Student: The site on this target features a serine at the start of a helix, flanked by an aspartate and a leucine. The target is acyl carrier protein from Amycolatopsis magusensis, and the design is a 69-residue minibinder.

Target sequence: MEKSTLADPREAEHLAEIADIVADLLSTTPERAAAAEDLLADFGIDSLVLIELFIRLERRYAVSISEDNITAVTSLRSVYEIVAERAGWLA

Starting binder: SRSRRRLRHAIADYLARNGSPDPEEDAELAERALHLLEAKGVDPDDLLSRLERSGDPREVGREFDRRYA

Folding the sequences together gives this model.
Amino acid sequence: MEKSTLADPREAEHLAEIADIVADLLSTTPERAAAAEDLLADFGIDSLVLIELFIRLERRYAVSISEDNITAVTSLRSVYEIVAERAGWLA
Amino acid sequence: SRSRRRLRHAIADYLARNGSPDPEEDAELAERALHLLEAKGVDPDDLLSRLERSGDPREVGREFDRRYA
């Protein structure tokens, strides 16, 4: 509510782009990637695969993402939030 | 070293099974992943030996989980 006054005017577009990147990495569909409650558990992936995801996101959006963010990754939304903060999308 | 180079290739092969068909991208990612493991004190000789004995490329991912997850 009040603590989240910032918004990404292109949120739906950015979420769709990130869903495509995640789906490609996990060899699945964007719909399945978006539905997952826990990407690691639901797709049986390890933290090295998350490092690969971060590197792809860094390249796509010209940002730097610390590996300390590995523990913050759960759903597709959590990935979006990490990128949004680094890319300055939350105006 | 020769073990470092062989380990980097093993990491690149593991990454390739998860997505990109671009060998140059996989090689770059493998080098970065190797740097991250070395930053946590992982010895390439030791990890390569464990990988070769197990025959299981998922040993790379498990090592990352030990160091970063």

Tutor: That serine is the target's S47. Every structure and binding effect we discuss is computed, not measured. Each design makes replacements in the parent sequence, the best binder so far, and is compared with it.

Student: Binder R32 rests on target I55 and forms a salt bridge with E58. How would R32K change the binder's engagement with the target?

Tutor: It leaves predicted engagement about the same, so the parent sequence stays. Lysine keeps both contacts, probably because it also carries a positive charge on a long stalk.

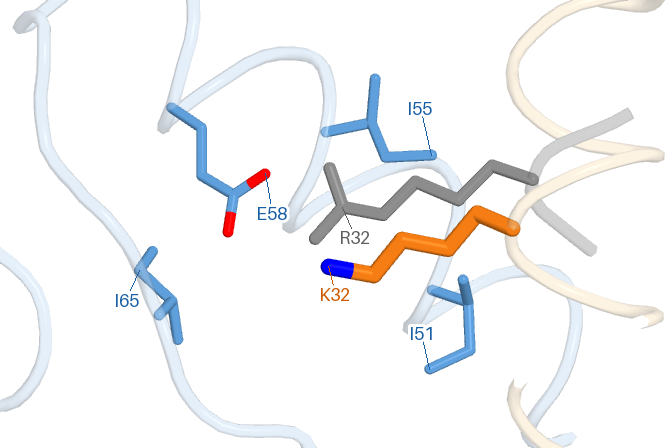
R32K beside target I51, I55, E58 and I65, with the old side chain gray, the new one orange and target residues blue. Here and below, any dashes link polar atoms that lie close in one sampled model; the description keeps to bonds found in a majority of the models.

Student: Binder H9 has no steady contact, while Y68 lies against target E67 and I70. Any binding penalty from H9Q/Y68L?

Tutor: None is predicted, and no real bonus either, so neither is kept. Q9 remains uninvolved, and L68 touches target S47 and I70. The aromatic ring seems dispensable in this setting.

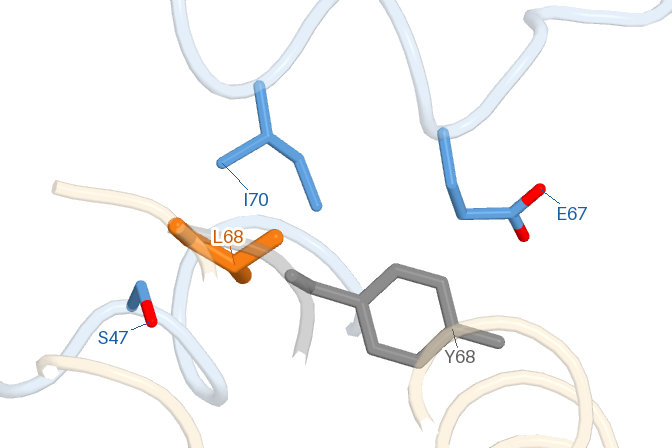
Y68L near target S47, E67 and I70.

Student: Binder A33, in helix 2, only grazes target L48. Tell me if A33Y compromises binding.

Tutor: Yes, predicted binding is compromised, and the design has no reliable placement on the target. There may be too little room for a tyrosine ring.

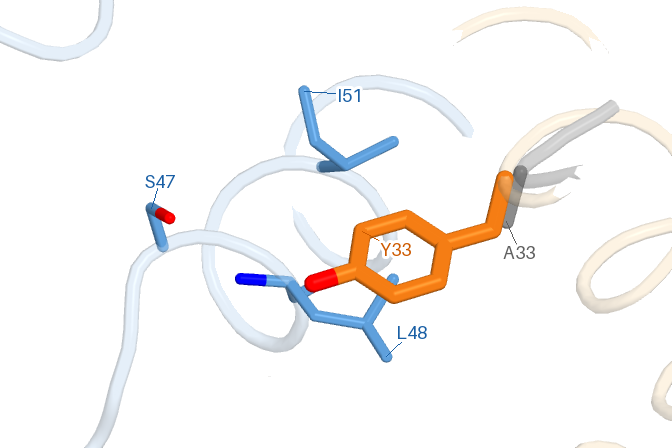
A33Y laid onto the parent's pose, with target S47, L48 and I51.

Student: The binder's own E52 has no steady contact, F64 sits on target L48 and I51, and Y68 meets target E67 and I70. How would E52A/F64I/Y68L change engagement?

Tutor: Modelled engagement hardly changes, and the parent sequence stands. A52 stays out of contact, I64 touches target L48, and L68 touches target S47. Contacts gained and lost along binder helix 2 may offset one another.

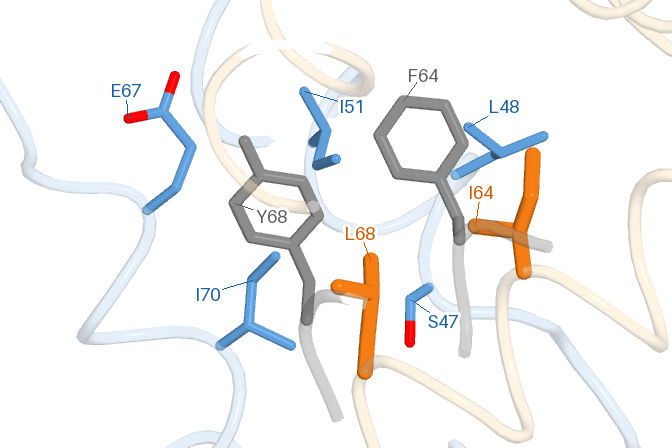
Y68L and F64I with target S47, L48, I51, E67 and I70.

Student: Any penalty from R32L/F64I? It replaces the arginine on target I55 and E58, and the ring on target L48 and I51.

Tutor: Yes, a predicted penalty, with no dependable binding arrangement. Leucine cannot form the salt bridge to target E58, a plausible cause, though this design alone cannot separate the two replacements.

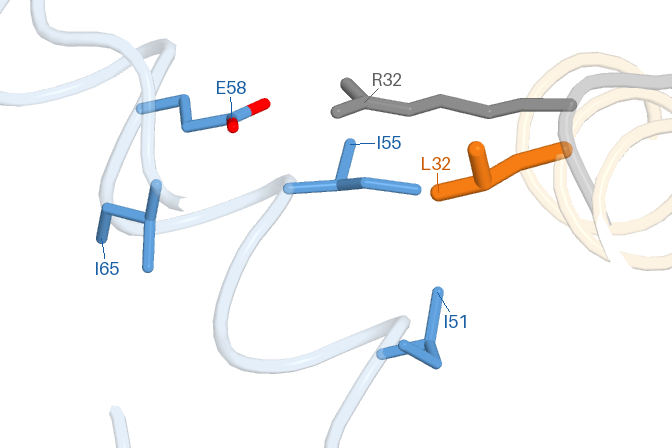
R32L laid onto the parent's pose, with target I51, I55, E58 and I65.

Student: Tell me if F64I alone, removing that ring from target L48 and I51, compromises binding.

Tutor: It doesn't; it greatly strengthens predicted binding, and F64I enters the parent sequence. I64, in helix 4, now touches target S47. Binder D22 gains a salt bridge to target R59 and binder E28 reaches target I55, while binder L15 and Y68 each lose a contact. The smaller side chain may let the helices settle differently. This points to R32L as the earlier liability, and suggests that E52A/Y68L masked the benefit.

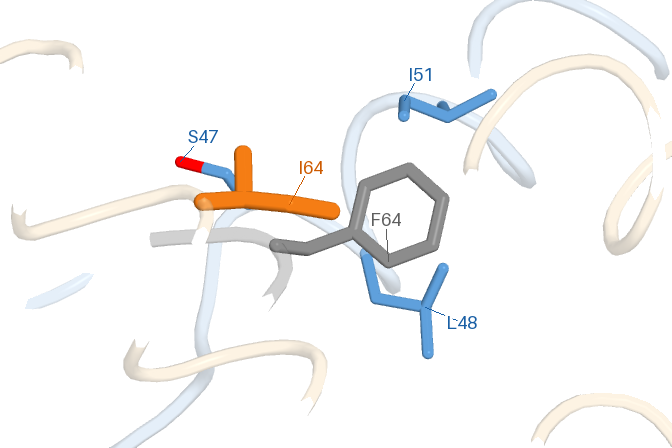
F64I with target S47, L48 and I51.

Student: Binder R32 now lies across target I51 and I55, pairs with E58 and E67, and hydrogen-bonds to the I65 backbone. How would R32E change engagement?

Tutor: It sharply weakens predicted engagement, leaving no trustworthy pose. A negative charge between two target glutamates probably turns attraction into repulsion. Together with the lysine and leucine designs, this argues for a positive charge here.

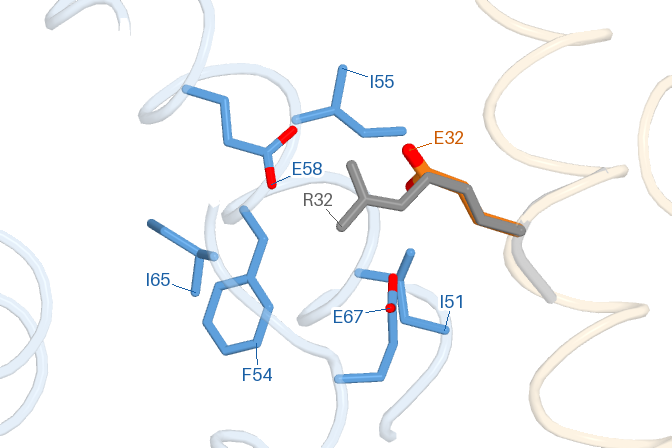
R32E laid onto the parent's pose, with target I51, F54, I55, E58, I65 and E67.

Student: Binder E25 pairs with target R56 and R59, D65 touches target D46 and hydrogen-bonds to S47, and Y68 contacts target E67, I70 and T71. Any penalty from E25K/D65L/Y68R?

Tutor: Yes, a large one is expected, and the binder's placement becomes uncertain. Lysine would face two arginines, and leucine's side chain cannot hydrogen-bond to the serine. Either could hurt, as could Y68R.

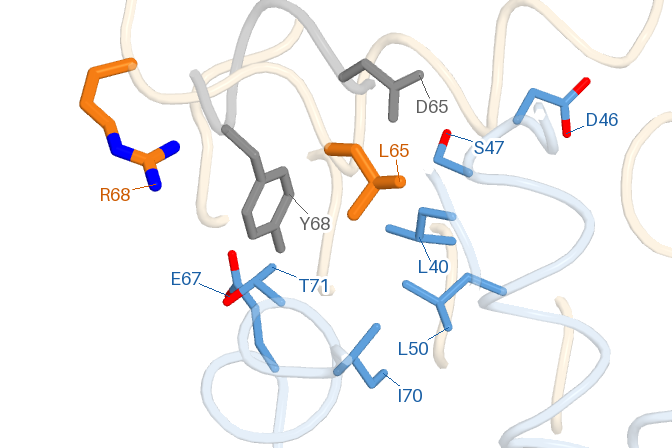
D65L and Y68R with target L40, D46, S47, L50, E67, I70 and T71.

Student: Besides pairing with those arginines, binder E25 sits near the like-charged target E52. Binder L36 touches target E67. Tell me if E25L/L36M compromises binding.

Tutor: No, predicted binding strengthens, and both join the parent sequence. L25 lies against target E52, I55 and R59, while M36 reaches target I51, E67 and I70. Leucine gives up salt bridges but plausibly relieves repulsion and covers nonpolar surface, and flexible methionine may fit better between the isoleucines. Their separate shares are unknown.

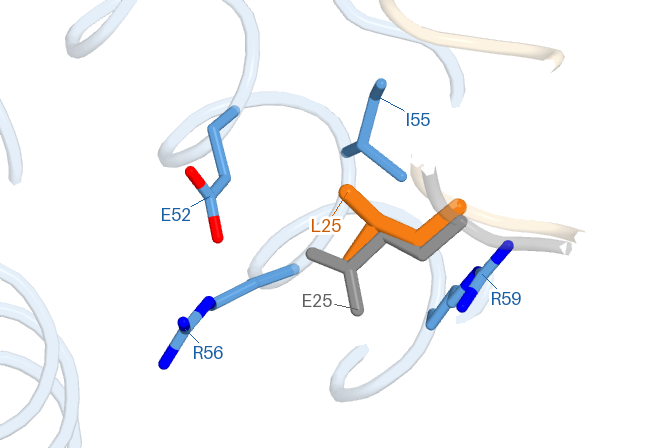
E25L with target E52, I55, R56 and R59.

Student: Binder D22 pairs with target R59, while P57 and R62 only brush target L48 and D46, respectively. How would D22Y/P57L/R62Y change engagement?

Tutor: Computed engagement is much weaker, with no convincing pose. Losing the loop's salt bridge could matter, and so could disturbing helix 4 by replacing its proline.

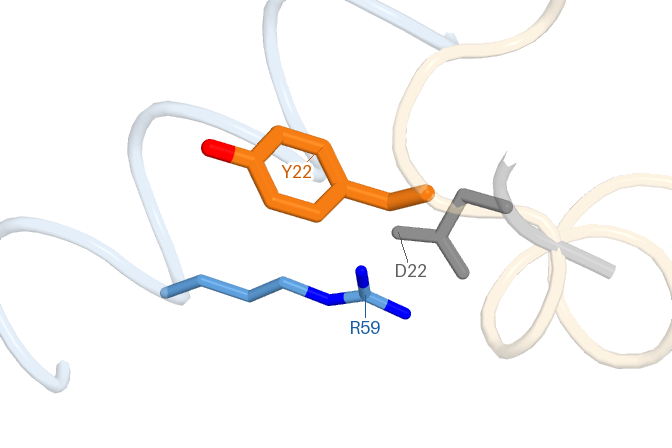
D22Y laid onto the parent's pose, with target R59.

Student: Binder L15 skims target L48, E28 rests on target I55 near E58, and A33 grazes target L48 and I51. Any penalty from L15T/E28T/A33K?

Tutor: Yes, a heavy predicted penalty, and no reliable complex emerges. Lysine would bring bulk and charge to a nonpolar patch. That fits the crowding suspected with A33Y, although the threonines may contribute.

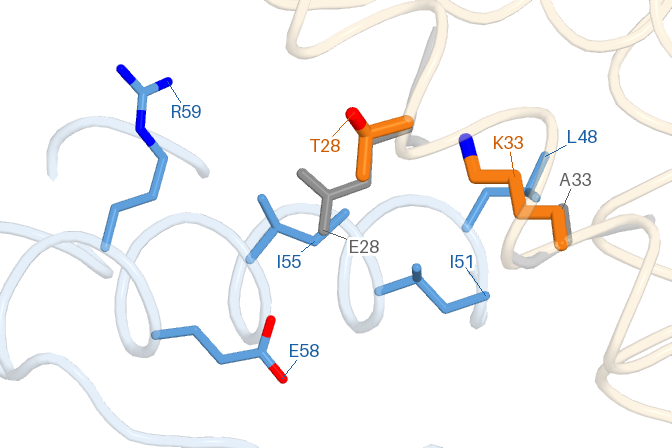
E28T and A33K with target L48, I51, I55, E58 and R59.

Student: Binder L25 covers target E52, I55 and R59, M36 spans target I51, E67 and I70, and I64 meets target S47. Tell me if L25N/M36F/I64L compromises binding.

Tutor: Yes, severely, in the prediction. N25 hydrogen-bonds to target E52 and R59, and L64 touches target S47 and L48, but F36 scarcely reaches target E67 and D68. The new hydrogen bonds may not repay the lost nonpolar packing, though no single replacement can be blamed.

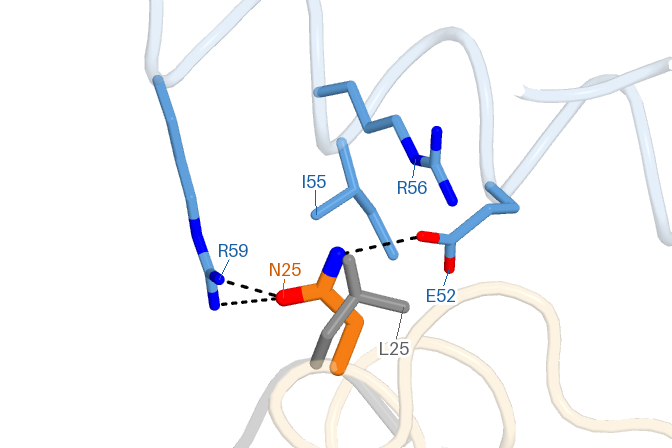
L25N with target E52, I55, R56 and R59.

Student: Binder E28 leans on target I55, close to the negative charge of E58. How would E28L change engagement?

Tutor: It greatly weakens modelled engagement. L28 hardly meets target I55, and across the interface binder R58 loses its bonds to target G44 and D46. The binder may shift, though the contacts don't show why. Removing an apparent repulsion does not guarantee a gain.

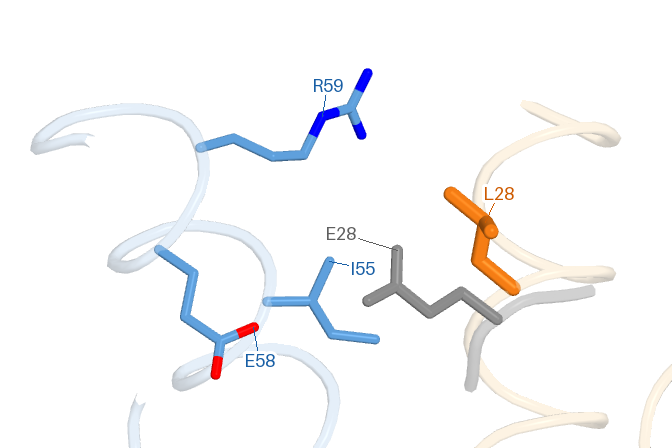
E28L with target I55, E58 and R59.

Student: With binder L25 on target E52, I55 and R59, and R62 just brushing target D46, is there any penalty from L25W/R62Y?

Tutor: Yes, a large computed penalty. W25 keeps target I55 and R59 but loses E52, and Y62 settles against target D46. Binder R58 again loses its bonds to target G44 and D46. Either bulky ring might displace it, directly or by tilting the binder.

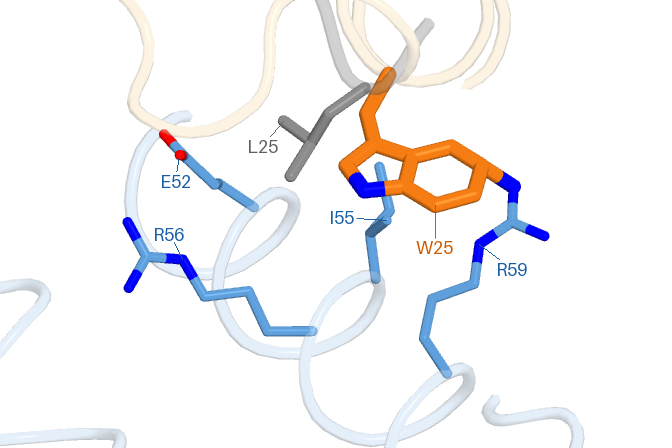
L25W with target E52, I55, R56 and R59.

Student: Binder D22 pairs with target R59, R58 holds target G44 and D46, and D65 hydrogen-bonds to both backbone and side chain of target S47. Tell me if D22N/R58Q/D65Q compromises binding.

Tutor: Yes, predicted binding suffers greatly. N22 has no steady contact, Q58 only grazes target D46, and Q65 keeps just the bond to the target serine's side chain. Neutral amides cannot form salt bridges, so these charges appear important, at least as a group.

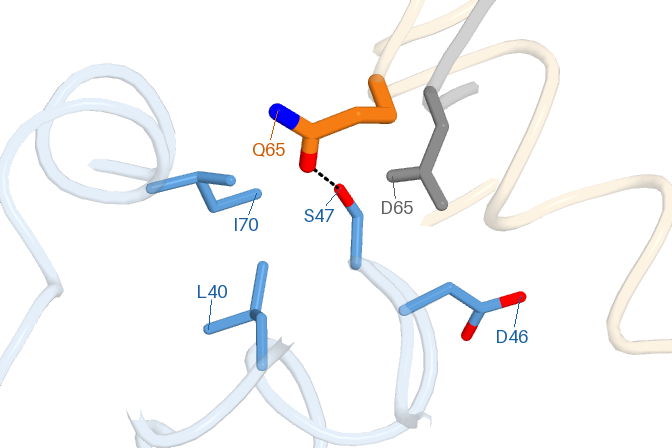
D65Q with target L40, D46, S47 and I70.

Student: Binder S20, in a loop, and D26 and E38, in helix 2, have no steady target contacts. How would S20K/D26N/E38A change engagement?

Tutor: It strengthens predicted engagement, and all three enter the parent sequence. K20 lies against target E52 and forms a salt bridge with it, despite the nearby positive R56. N26 and A38 remain out of contact. The bridge is the likeliest explanation, but shedding two negative charges may also suit this acidic target.

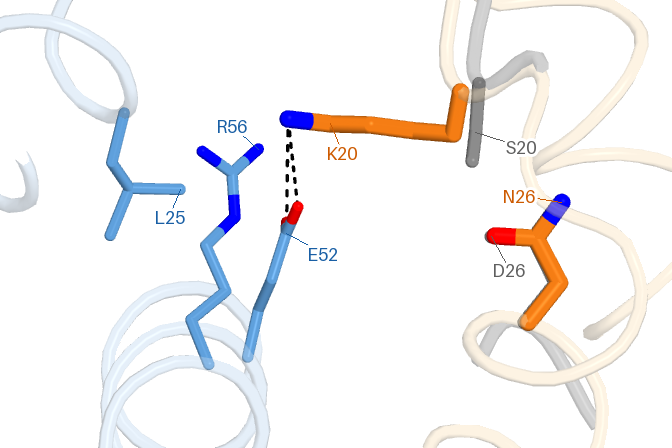
S20K and D26N with the target's L25, E52 and R56.

Student: Binder L15 makes only glancing contact with target L48. Any penalty from L15K?

Tutor: Yes, a large one is predicted. K15 forms a salt bridge with target E52, while binder K20 loses its hold on that residue. The lysines seem to compete for one partner, and the leucine may also have supported the binder's fold.

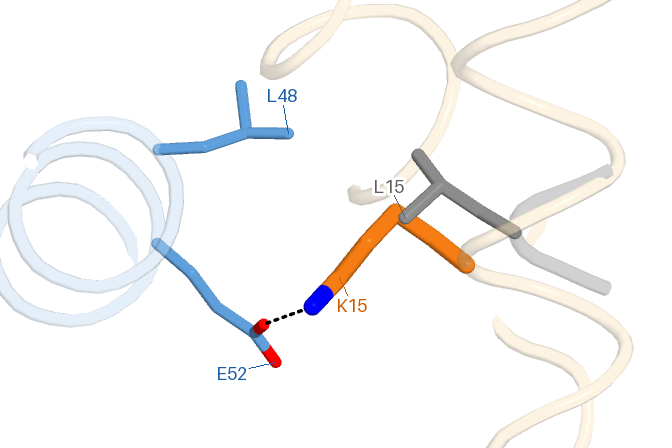
L15K with target L48 and E52.

Student: Which design comes out best overall?

Tutor: The one carrying S20K/E25L/D26N/L36M/E38A/F64I. It is predicted to bind far better than the starting binder, and its interface is modelled with confidence.

Its sequence: SRSRRRLRHAIADYLARNGKPDPELNAELAERALHMLAAKGVDPDDLLSRLERSGDPREVGREIDRRYA

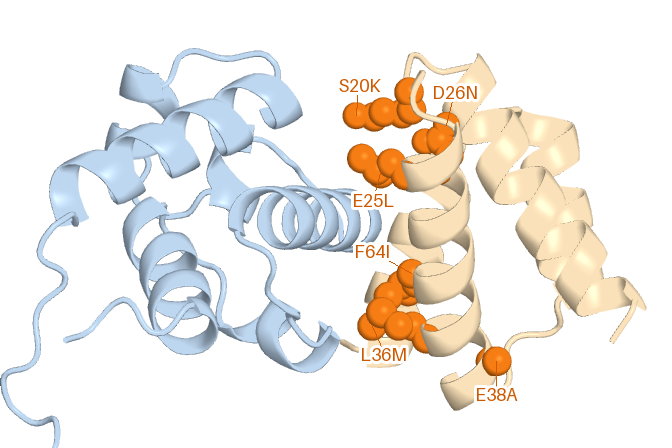
The whole final complex, with the target pale blue, the binder pale orange and side chains that differ from the start as orange spheres.

Student: So what does this target want from a binder?

Tutor: The predictions favor a nonpolar center built from moderately sized side chains. Binder L25, L29, M36 and V60 cover target L48, I51, I55 and I70, and isoleucine suits binder position 64, beside target S47, better than phenylalanine.

Around that center they favor matched charges. Binder position 32 calls for a long, positive side chain reaching target E58 and E67. Binder K20 pairs with target E52, binder D22 with target R59, and binder R58 with target D46, while binder D65 hydrogen-bonds to target S47. Binder E28 is worth keeping despite its like-charged neighbor.

On the binder, they disfavor bulk at position 33, loss of the positive charge at 32, and a competing lysine at 15. Less certainly, since those replacements came in groups, they also disfavor aromatic rings at 25, 36 and 62, and neutralizing the charges at 22, 58 and 65.